The binder in this design run, a nanobody, covers a patch of beta strands and adjoining loops on a bacterial DUF1573 domain-containing protein. The patch mixes exposed aromatic rings with small aliphatic, polar and charged side chains.

Target sequence: MKTLLTIVLAALLAAPIQFDKTVHDFGEISTKAGKQTCTFTVTNDSDEDLSIFAVVPSCGCTDVVWPRETIAPGKTGKITATYSNDEGVGTFDKTLTVYTSAQKKPIILHLKGSVTKNAK

Starting nanobody: EVQLVESGGGLVQTGDSLRLSCAASGSTSRVYEMAWFRQAPGKQRELVARVNMNHSPYYADFAKVRFTISRDTAKQTVYLQMSSLRPEDTAVYYCAVFSEHDAYWGQGTQVTVSS

In silico complex, binder last:
């Protein structure tokens, strides 16, 4: 039942591509926890092959990997981002600007979190 | 705002080499990528190679052995050295710059490789 509703809802959006999420929140992390990695999954909802031309992070503190091959209609790709966690205590909101063949306007993804010395 | 001008394309024979140049004018953000793409008639635009400030160059599988991307940051110029050219390399080659805020594409330079 929820699966059928999900399929119908996706078709009603009529967007050429869909992300599983556009914000990843790491929550509270320790200064000693090291690098933090997350994945954004993109689905090609169009009838043409999808290329990801580039993913540009807002700073060098974020490393990013994305598929270089085209993504066929109905298939998915993964954008993997790693936050360095070497900026010290505080909140962060890092962006990824995703350029694709599917649309002129880029998609903005976010990596958020709060770094503390005592991650309780 | 950035303008990109490609040069160095032309008609060559199988086995020849070409060096493509892309000169950028204007300013970009500190974090950006420069890349070469190509588009053959009736095909989608595909990545050839990319380079940024912080990472080793990246190449498509067909380009790994035969092509080299390089940049001169002081001149805001990216190069594509193409060796051992084949007819399947025939395409319009586009320079691109991707920044945090915008993407810029050149007009393209034609490369034609005859047998």
């Amino acid at each position: 039942m929820k699966t059928l509703l999900t399929i119908v809802l996706a078709a009603l959006l009529a967007a050429p591509i869909q992300f599983d999420k556009t914000v990843h929140d790491f929550g509270e992390i320790s200064t000693k926890a090291g690098k933090q990695t997350c994945t954004f999954t993109v689905t090609n909802d169009s009838d043409e092959d999808l290329s990801i031309f580039a993913v540009v992070p807002s700073c060098g503190c974020t490393d990013v990997v994305w598929p270089r091959e085209t993504i066929a209609p109905g298939k998915t790709g993964k954008i993997t981002a790693t936050y360095s966690n070497d900026e010290g205590v505080g909140t962060f909101d890092k962006t990824l600007t995703v350029y694709t063949s599917a649309q002129k306007k880029p998609i903005i993804l976010h990596l958020k979190g709060s770094v503390t010395k005592n991650a309780k | 705002e950035v303008q990109l001008v490609e040069s160095g394309g032309g008609l060559v024979q199988t086995g020849d080499s070409l060096r493509l140049s892309c000169a950028a004018s204007g300013s970009t953000s500190r974090v950006y990528e420069m890349a070469w793409f190509r588009q053959a008639p009736g095909k989608q635009r595909e990545l050839v190679a990319r380079v940024n400030m912080n990472h080793s160059p990246y190449y498509a599988d067909f380009a790994k052995v035969r092509f080299t991307i390089s940049r001169d940051t002081a001149k805001q110029t990216v190069y594509l050295q193409m060796s051992s050219l084949r007819p399947e390399d025939t395409a319009v080659y586009y320079c691109a710059v991707f920044s945090e805020h915008d993407a810029y594409w050149g007009q393209g330079t034609q490369v034609t490789v005859s047998s």

Residues are numbered sequentially along each chain, without an antibody numbering scheme. At the start, the nanobody's CDR3 loop lies against target F53, A54, T97 and Y99, CDR2 meets target W66 and R68, and the framework touches target D49 and F53. Every structure and binding outcome here is a computer prediction, not a measurement. Each variant is built on the best design so far, the incumbent, and compared with it.

## Variant 1: S99T

Binder S99, in CDR3, hydrogen-bonds through its backbone to target Y99. With S99T, computed binding is essentially unaltered, and the starting design stays. Threonine keeps the bond, as expected of a main-chain contact, although binder Y58 loses its hydrogen bond to target R68.

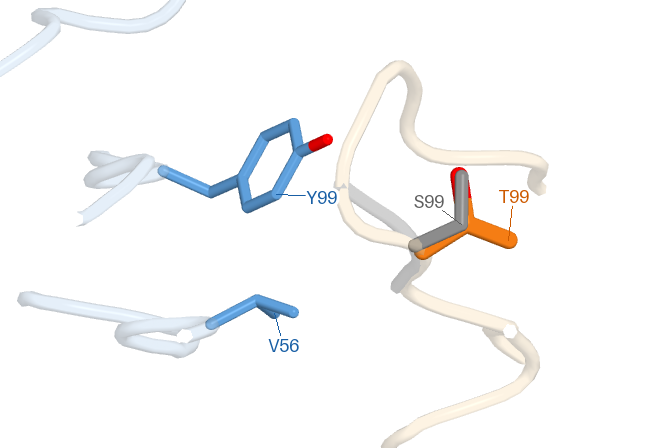
S99T beside target V56 and Y99, with the old side chain in gray, the new one in orange and target residues in blue. In every panel, a dashed line is a polar contact in that particular model; some don't hold up in repeat predictions, and the text doesn't count them.

## Variant 2: E100H

Next along CDR3, E100 rests against target S58 and makes a backbone hydrogen bond to target T97. Compared with the incumbent, E100H shows a loss of predicted affinity. Histidine keeps both contacts and also reaches target V56, so the contacts do not explain the loss.

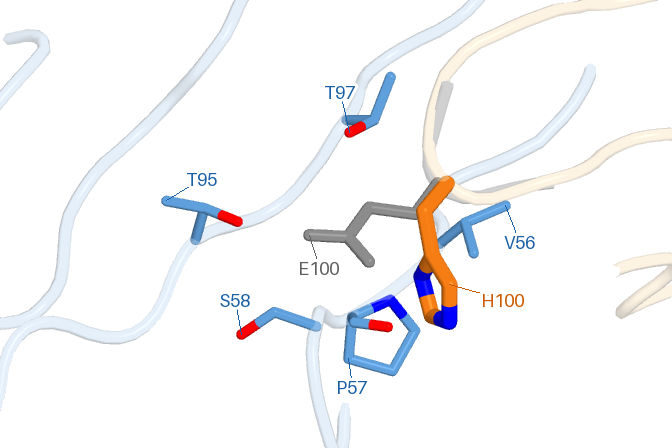
E100H with target V56, S58 and T97.

## Variant 3: E33L

Binder E33, in CDR1, only grazes target V55 and W66. E33L is predicted to benefit binding, and this variant becomes the incumbent. Leucine settles against target W66, probably because a nonpolar side chain suits the indole ring better than a carboxylate that prefers to stay in water.

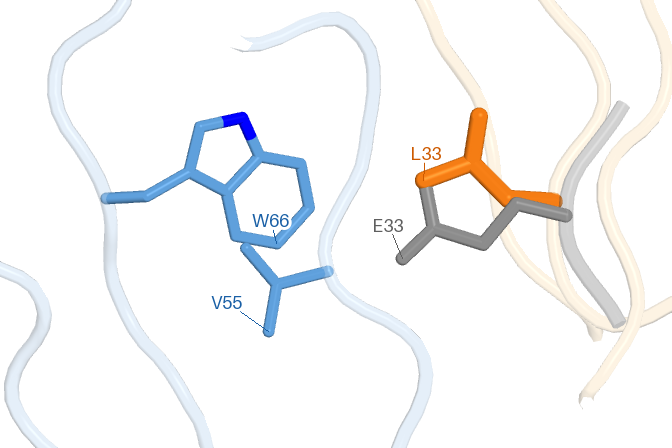
E33L next to target V55 and W66.

## Variant 4: R50K/Y58W

In CDR2, R50 lies against target W66, while Y58 touches and hydrogen-bonds to target R68. The calculation for R50K/Y58W gives much weaker binding. Both new residues still touch their partners, but the hydrogen bond is gone and the lysine's positive charge sits near target R68. Either the missing bond or charge repulsion could contribute.

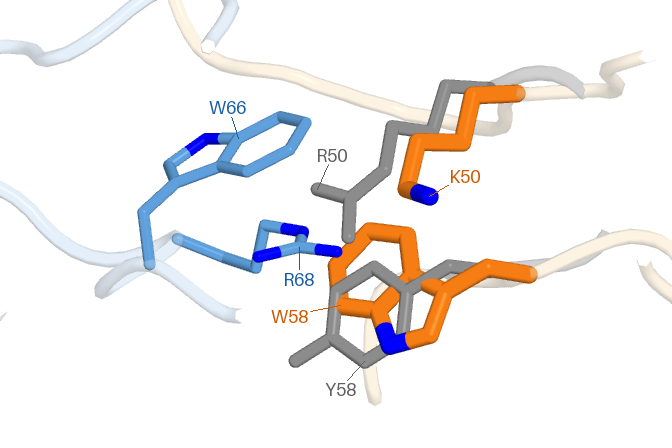
R50K/Y58W with target W66 and R68.

## Variant 5: F98L

Binder F98, in CDR3, nestles among target F53, A54 and Y99. Against the incumbent, F98L shows a large loss of predicted affinity. The variant cannot be placed reliably on the target, so its contacts are unknown. Leucine is hydrophobic too, which suggests that the size and flat shape of phenylalanine matter here.

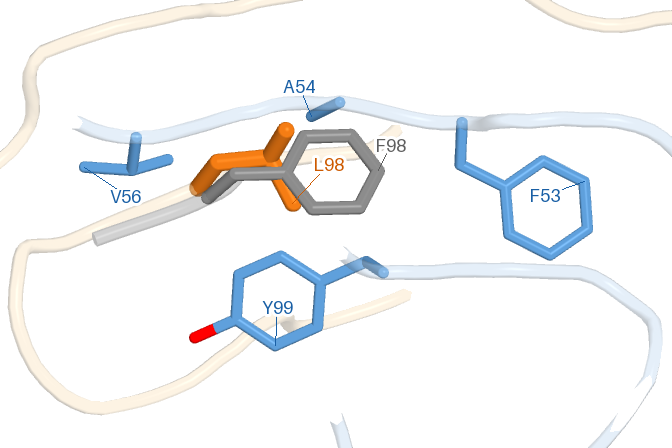
F98L laid onto the incumbent's pose, among target F53, A54, V56 and Y99.

## Variant 6: R50K/S99F

This pair changes binder R50, which leans on target W66, and binder S99, whose backbone bonds to target Y99. R50K/S99F is expected to be highly detrimental. The backbone bond survives and binder Q44 gains a hydrogen bond to target E48, but lysine hardly reaches target W66. Losing arginine's flat guanidinium group from that ring is a plausible cost, though the bulky phenylalanine may share the blame.

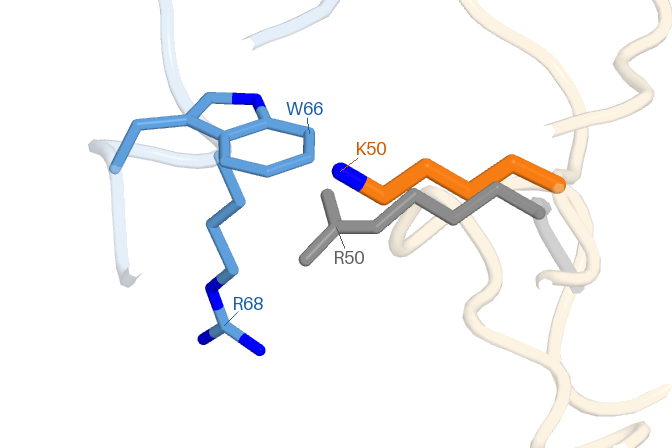
R50K near target W66 and R68.

## Variant 7: R50V/S99V

Valine now replaces the same two binder residues, the partners of target W66 and Y99. Computed binding for R50V/S99V is far weaker. No dependable pose emerges. Valine may be too short to cover the tryptophan as arginine does, but the two substitutions cannot be separated.

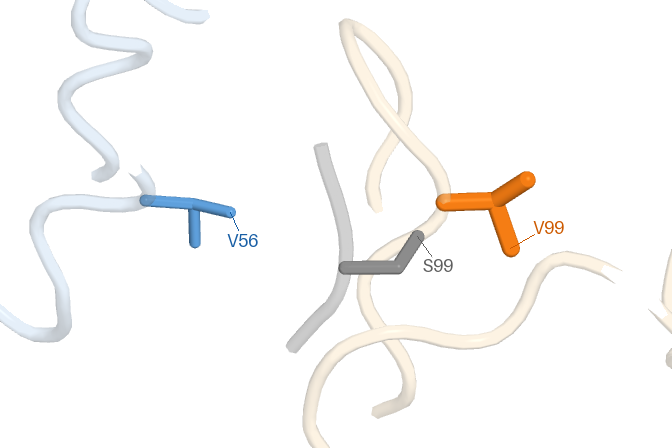
S99V beside target V56.

## Variant 8: E100R/A103I

In CDR3, E100 contacts target S58 and T97, and A103 sits against target Y99. Relative to the incumbent, E100R/A103I shows a steep fall in predicted affinity. The binding geometry is too uncertain to read. Reversing a charge and crowding a spot occupied by alanine are both possible causes.

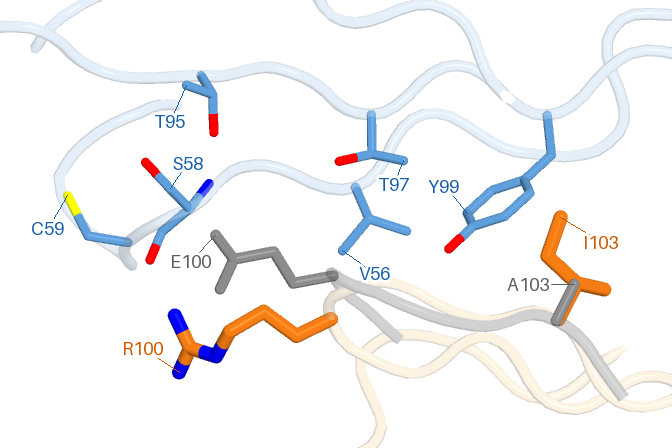
E100R/A103I laid onto the incumbent's pose, with target S58, T97 and Y99.

## Variant 9: E100V

Binder E100, with its contacts to target S58 and T97, now changes alone. E100V is predicted to be neutral and is not carried forward. Valine preserves both the packing and the backbone bond, so the negative charge appears dispensable.

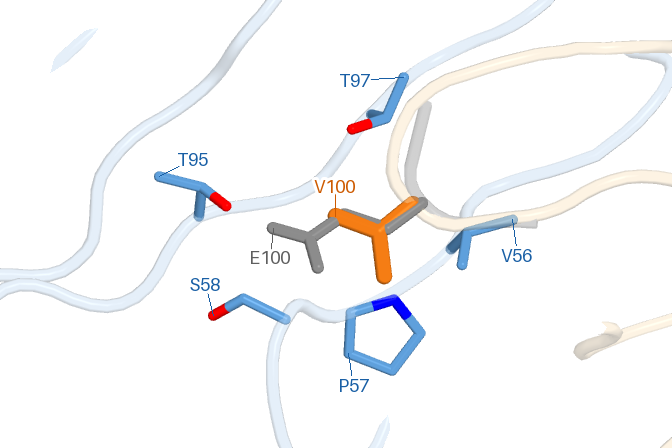
E100V with target V56, S58 and T97.

## Variant 10: N52R/D102A

N52, in CDR2, has no consistent contact with the target, and D102, in CDR3, bonds through its backbone to target Y99. Modelling N52R/D102A gives tighter binding, and both substitutions join E33L in the incumbent.

Arginine hydrogen-bonds to the backbone of target V64 and lies against target W66, while binder H55 gains a hydrogen bond to target D63. Alanine keeps the existing backbone bond. Arginine's longer reach is an appealing explanation, but removing the aspartate may also help.

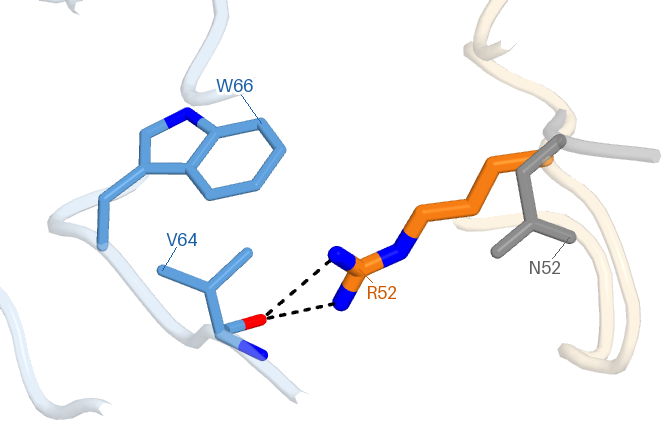
N52R with target V64 and W66.

## Variant 11: R50I/F98W

Binder R50 covers target W66, and binder F98 fits against target F53, A54 and Y99. Compared with the new incumbent, R50I/F98W shows a large drop in predicted affinity. There is no trustworthy pose to inspect. Isoleucine lacks arginine's reach and charge, and tryptophan may be too large for the phenylalanine's place.

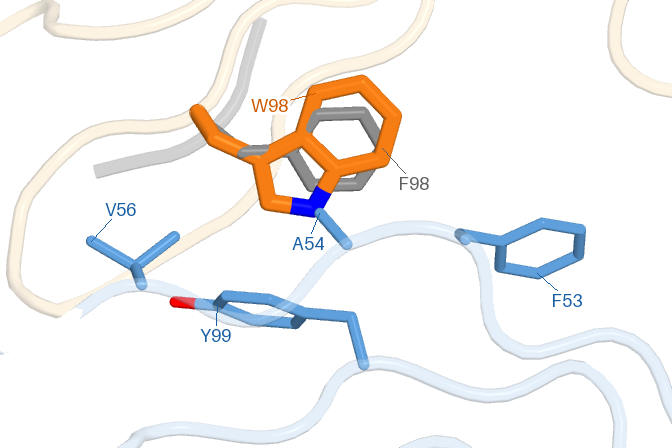
F98W laid onto the incumbent's pose, among target F53, A54, V56 and Y99.

## Variant 12: Y32R/Y58F

Y32, in CDR1, rests on target V56 and P57, and binder Y58 touches and hydrogen-bonds to target R68. Y32R/Y58F is expected to harm binding. Arginine keeps only the contact with target V56. Phenylalanine still touches target R68 but has no hydroxyl to bond with it. Each substitution gives up a contact, and either could account for the decline.

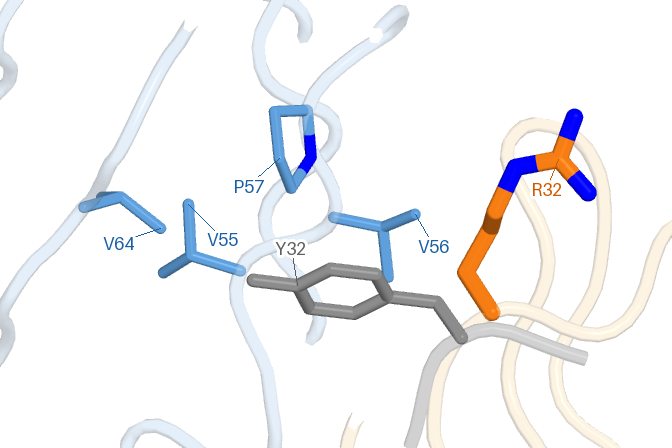
Y32R near target V55, V56, P57 and V64.

## Variant 13: E100V

E100V returns, now alongside N52R/D102A, again replacing a glutamate that contacts target S58 and T97. Computed binding is about the same, and the incumbent keeps E100. This time valine loses the packing against target S58 while retaining the backbone bond, which suggests that this packing adds little.

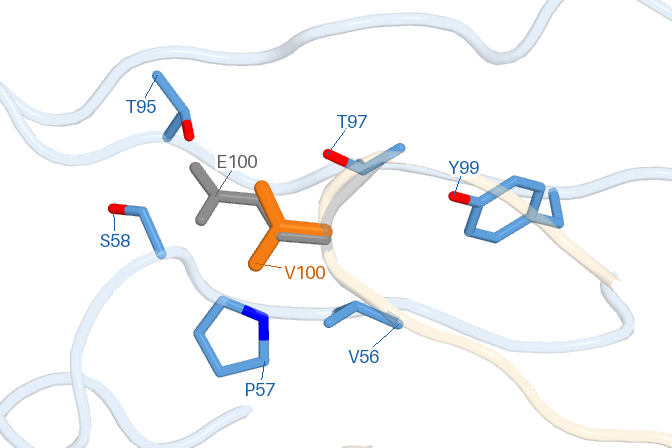
E100V with target S58, T97 and Y99.

## Variant 14: H101D

Binder H101, in CDR3, just brushes target Y99. Against the incumbent, H101D shows a large loss of predicted affinity. Aspartate instead skims target K104, K105 and P106, and binder D61 no longer sits near the like-charged target E69. These changes hint at a shifted pose but do not explain so large a loss.

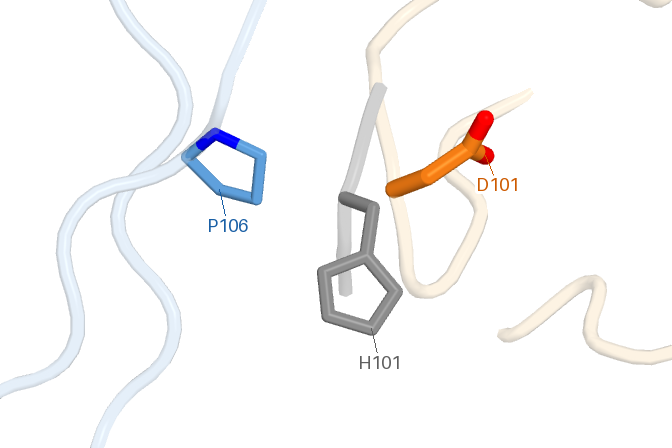
H101D near target P106, with the incumbent laid onto the variant's pose.

## Variant 15: S99I/E100T

Binder S99 and E100 make backbone bonds to target Y99 and T97, respectively, and the glutamate also touches target S58. S99I/E100T is predicted to be strongly detrimental. All those contacts persist, and new hydrogen bonds link binder Q44 to target E48 and binder Y58 to the backbone of target R68. The contacts offer no explanation, although every pair that puts a hydrophobic residue at binder position 99 has fared badly.

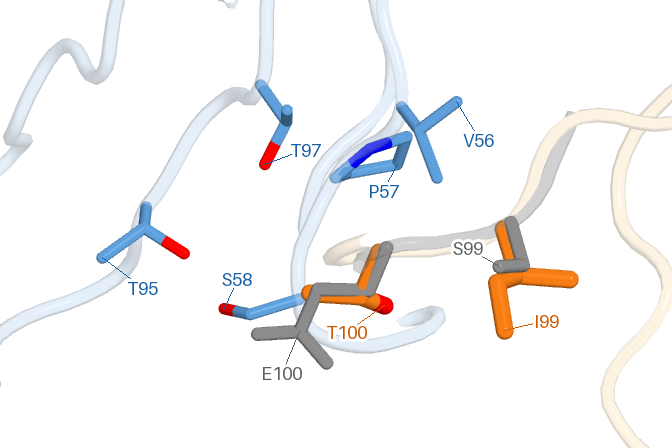
S99I/E100T with target V56, S58 and T97.

## Variant 16: S99T/H101D

Both original residues meet target Y99, binder S99 through its backbone and binder H101 only faintly. The calculation for S99T/H101D leaves binding about unchanged, so the incumbent stands. Both contacts remain as they were. Since H101D alone is so costly on the same incumbent, threonine appears to offset it, perhaps by steadying the loop.

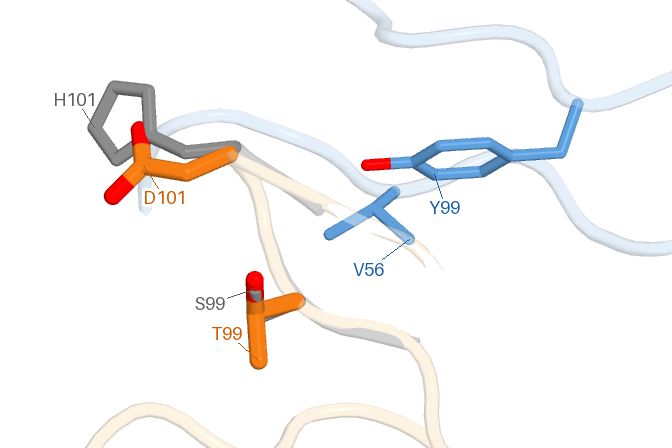
S99T/H101D beside target V56 and Y99.

## Variant 17: Y58E/S99T

Binder Y58 lies against target R68 and hydrogen-bonds to it, while binder S99 makes its backbone bond to target Y99. Compared with the incumbent, Y58E/S99T shows a gain in predicted affinity, and both substitutions are carried forward.

A salt bridge would be a natural guess, yet the glutamate scarcely touches target R68. Threonine keeps the backbone bond, and the new contacts arise elsewhere: binder L33 meets target A54, binder Q44 meets target S101, and the backbone of binder R45 bonds to target S51. The nanobody may be seating itself more snugly. S99T alone was neutral in the starting design, so the gain could come from Y58E or from the combination.

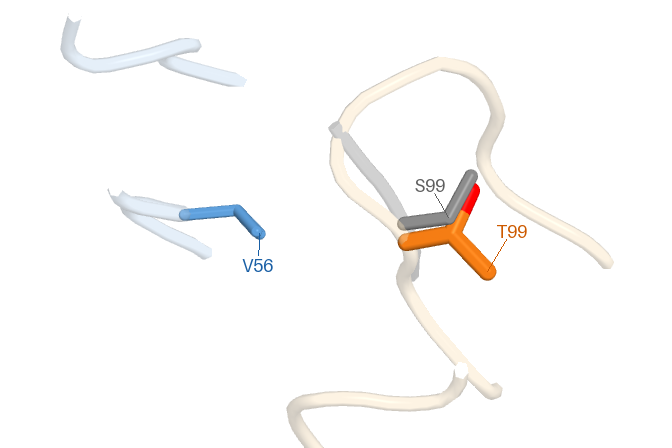
S99T next to target V56.

## Variant 18: R52N/H55G

In CDR2, R52 bonds to the backbone of target V64 and rests on target W66, while H55 bonds to target D63. R52N/H55G is expected to impair binding. Neither replacement holds a lasting contact. Binder Q44 also loses its bond to target D49 and its contact with target S101, and binder R50 loses a bond to the backbone of target W66. This stretch of CDR2 probably helps hold the wider interface in place.

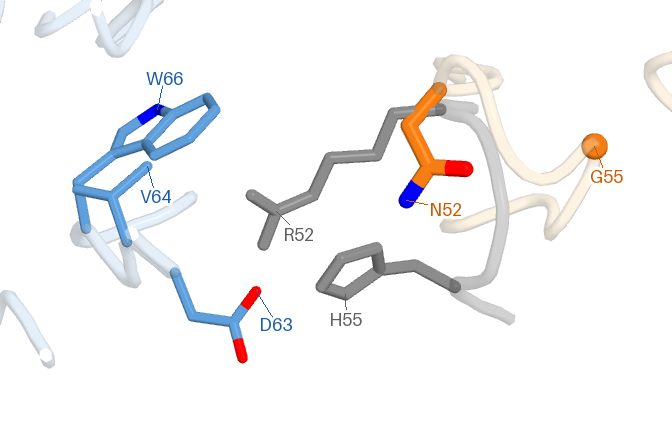
R52N/H55G with target D63, V64 and W66.

## Variant 19: R52K/F98I

Binder R52 engages target V64 and W66, and binder F98 sits among target F53, A54 and Y99. Computed binding for R52K/F98I is much weaker. Lysine keeps arginine's contacts and adds a salt bridge to target D63, whereas isoleucine no longer reaches target F53. Binder H55 loses its bond to target D63, and binder Q44 loses its bond to target D49 and its contact with target S101. Given the result for F98L, the missing aromatic ring is the likelier cause, though this pair does not isolate it.

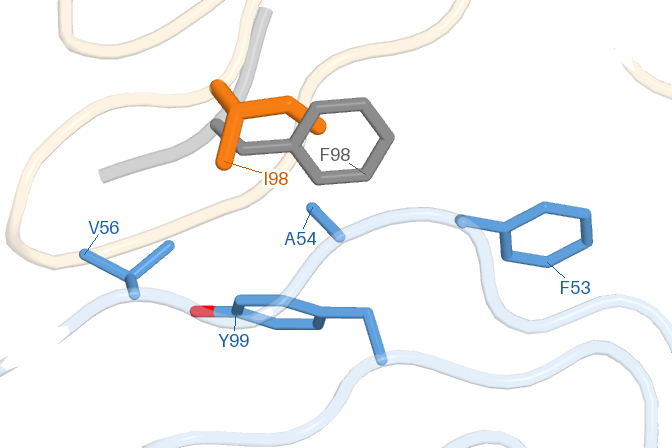
F98I among target F53, A54, V56 and Y99.

## The final design and what the target wants

The best design is variant 17, which carries E33L/N52R/Y58E/S99T/D102A. It is predicted to bind far better than the starting nanobody, and its interface is modelled with confidence.

Final sequence: EVQLVESGGGLVQTGDSLRLSCAASGSTSRVYLMAWFRQAPGKQRELVARVRMNHSPEYADFAKVRFTISRDTAKQTVYLQMSSLRPEDTAVYYCAVFTEHAAYWGQGTQVTVSS

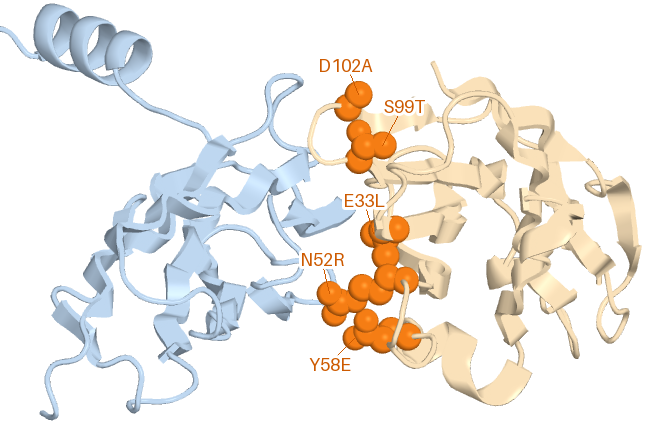
The final complex, with the target in pale blue, the binder in pale orange and side chains that differ from the start as orange spheres.

The predictions favor a binder that covers the target's exposed aromatic rings. Target F53 and Y99 are best served by phenylalanine at binder position 98, with binder F37, W105 and A103 packing alongside. Around target W66, they favor nonpolar leucine at binder position 33 and arginines at 50 and 52, which both touch the ring and hydrogen-bond to nearby target backbone.

Polar contacts complete the modelled interface: binder Q44 with target D49, binder H55 with target D63, and binder D61 with target R68. Binder positions 99, 100 and 102 bond to target T97 and Y99 through the main chain, which leaves some freedom in their side chains. Serine or threonine fits at 99, glutamate or valine at 100, and alanine at 102. Glutamate at binder position 58 is favored in combination with T99.

The predictions argue against leucine at binder position 98, histidine at 100, and aspartate at 101 without T99. Other replacements of F98, any replacement of R50 and hydrophobic residues at 99 also look best avoided, although that evidence comes only from paired substitutions.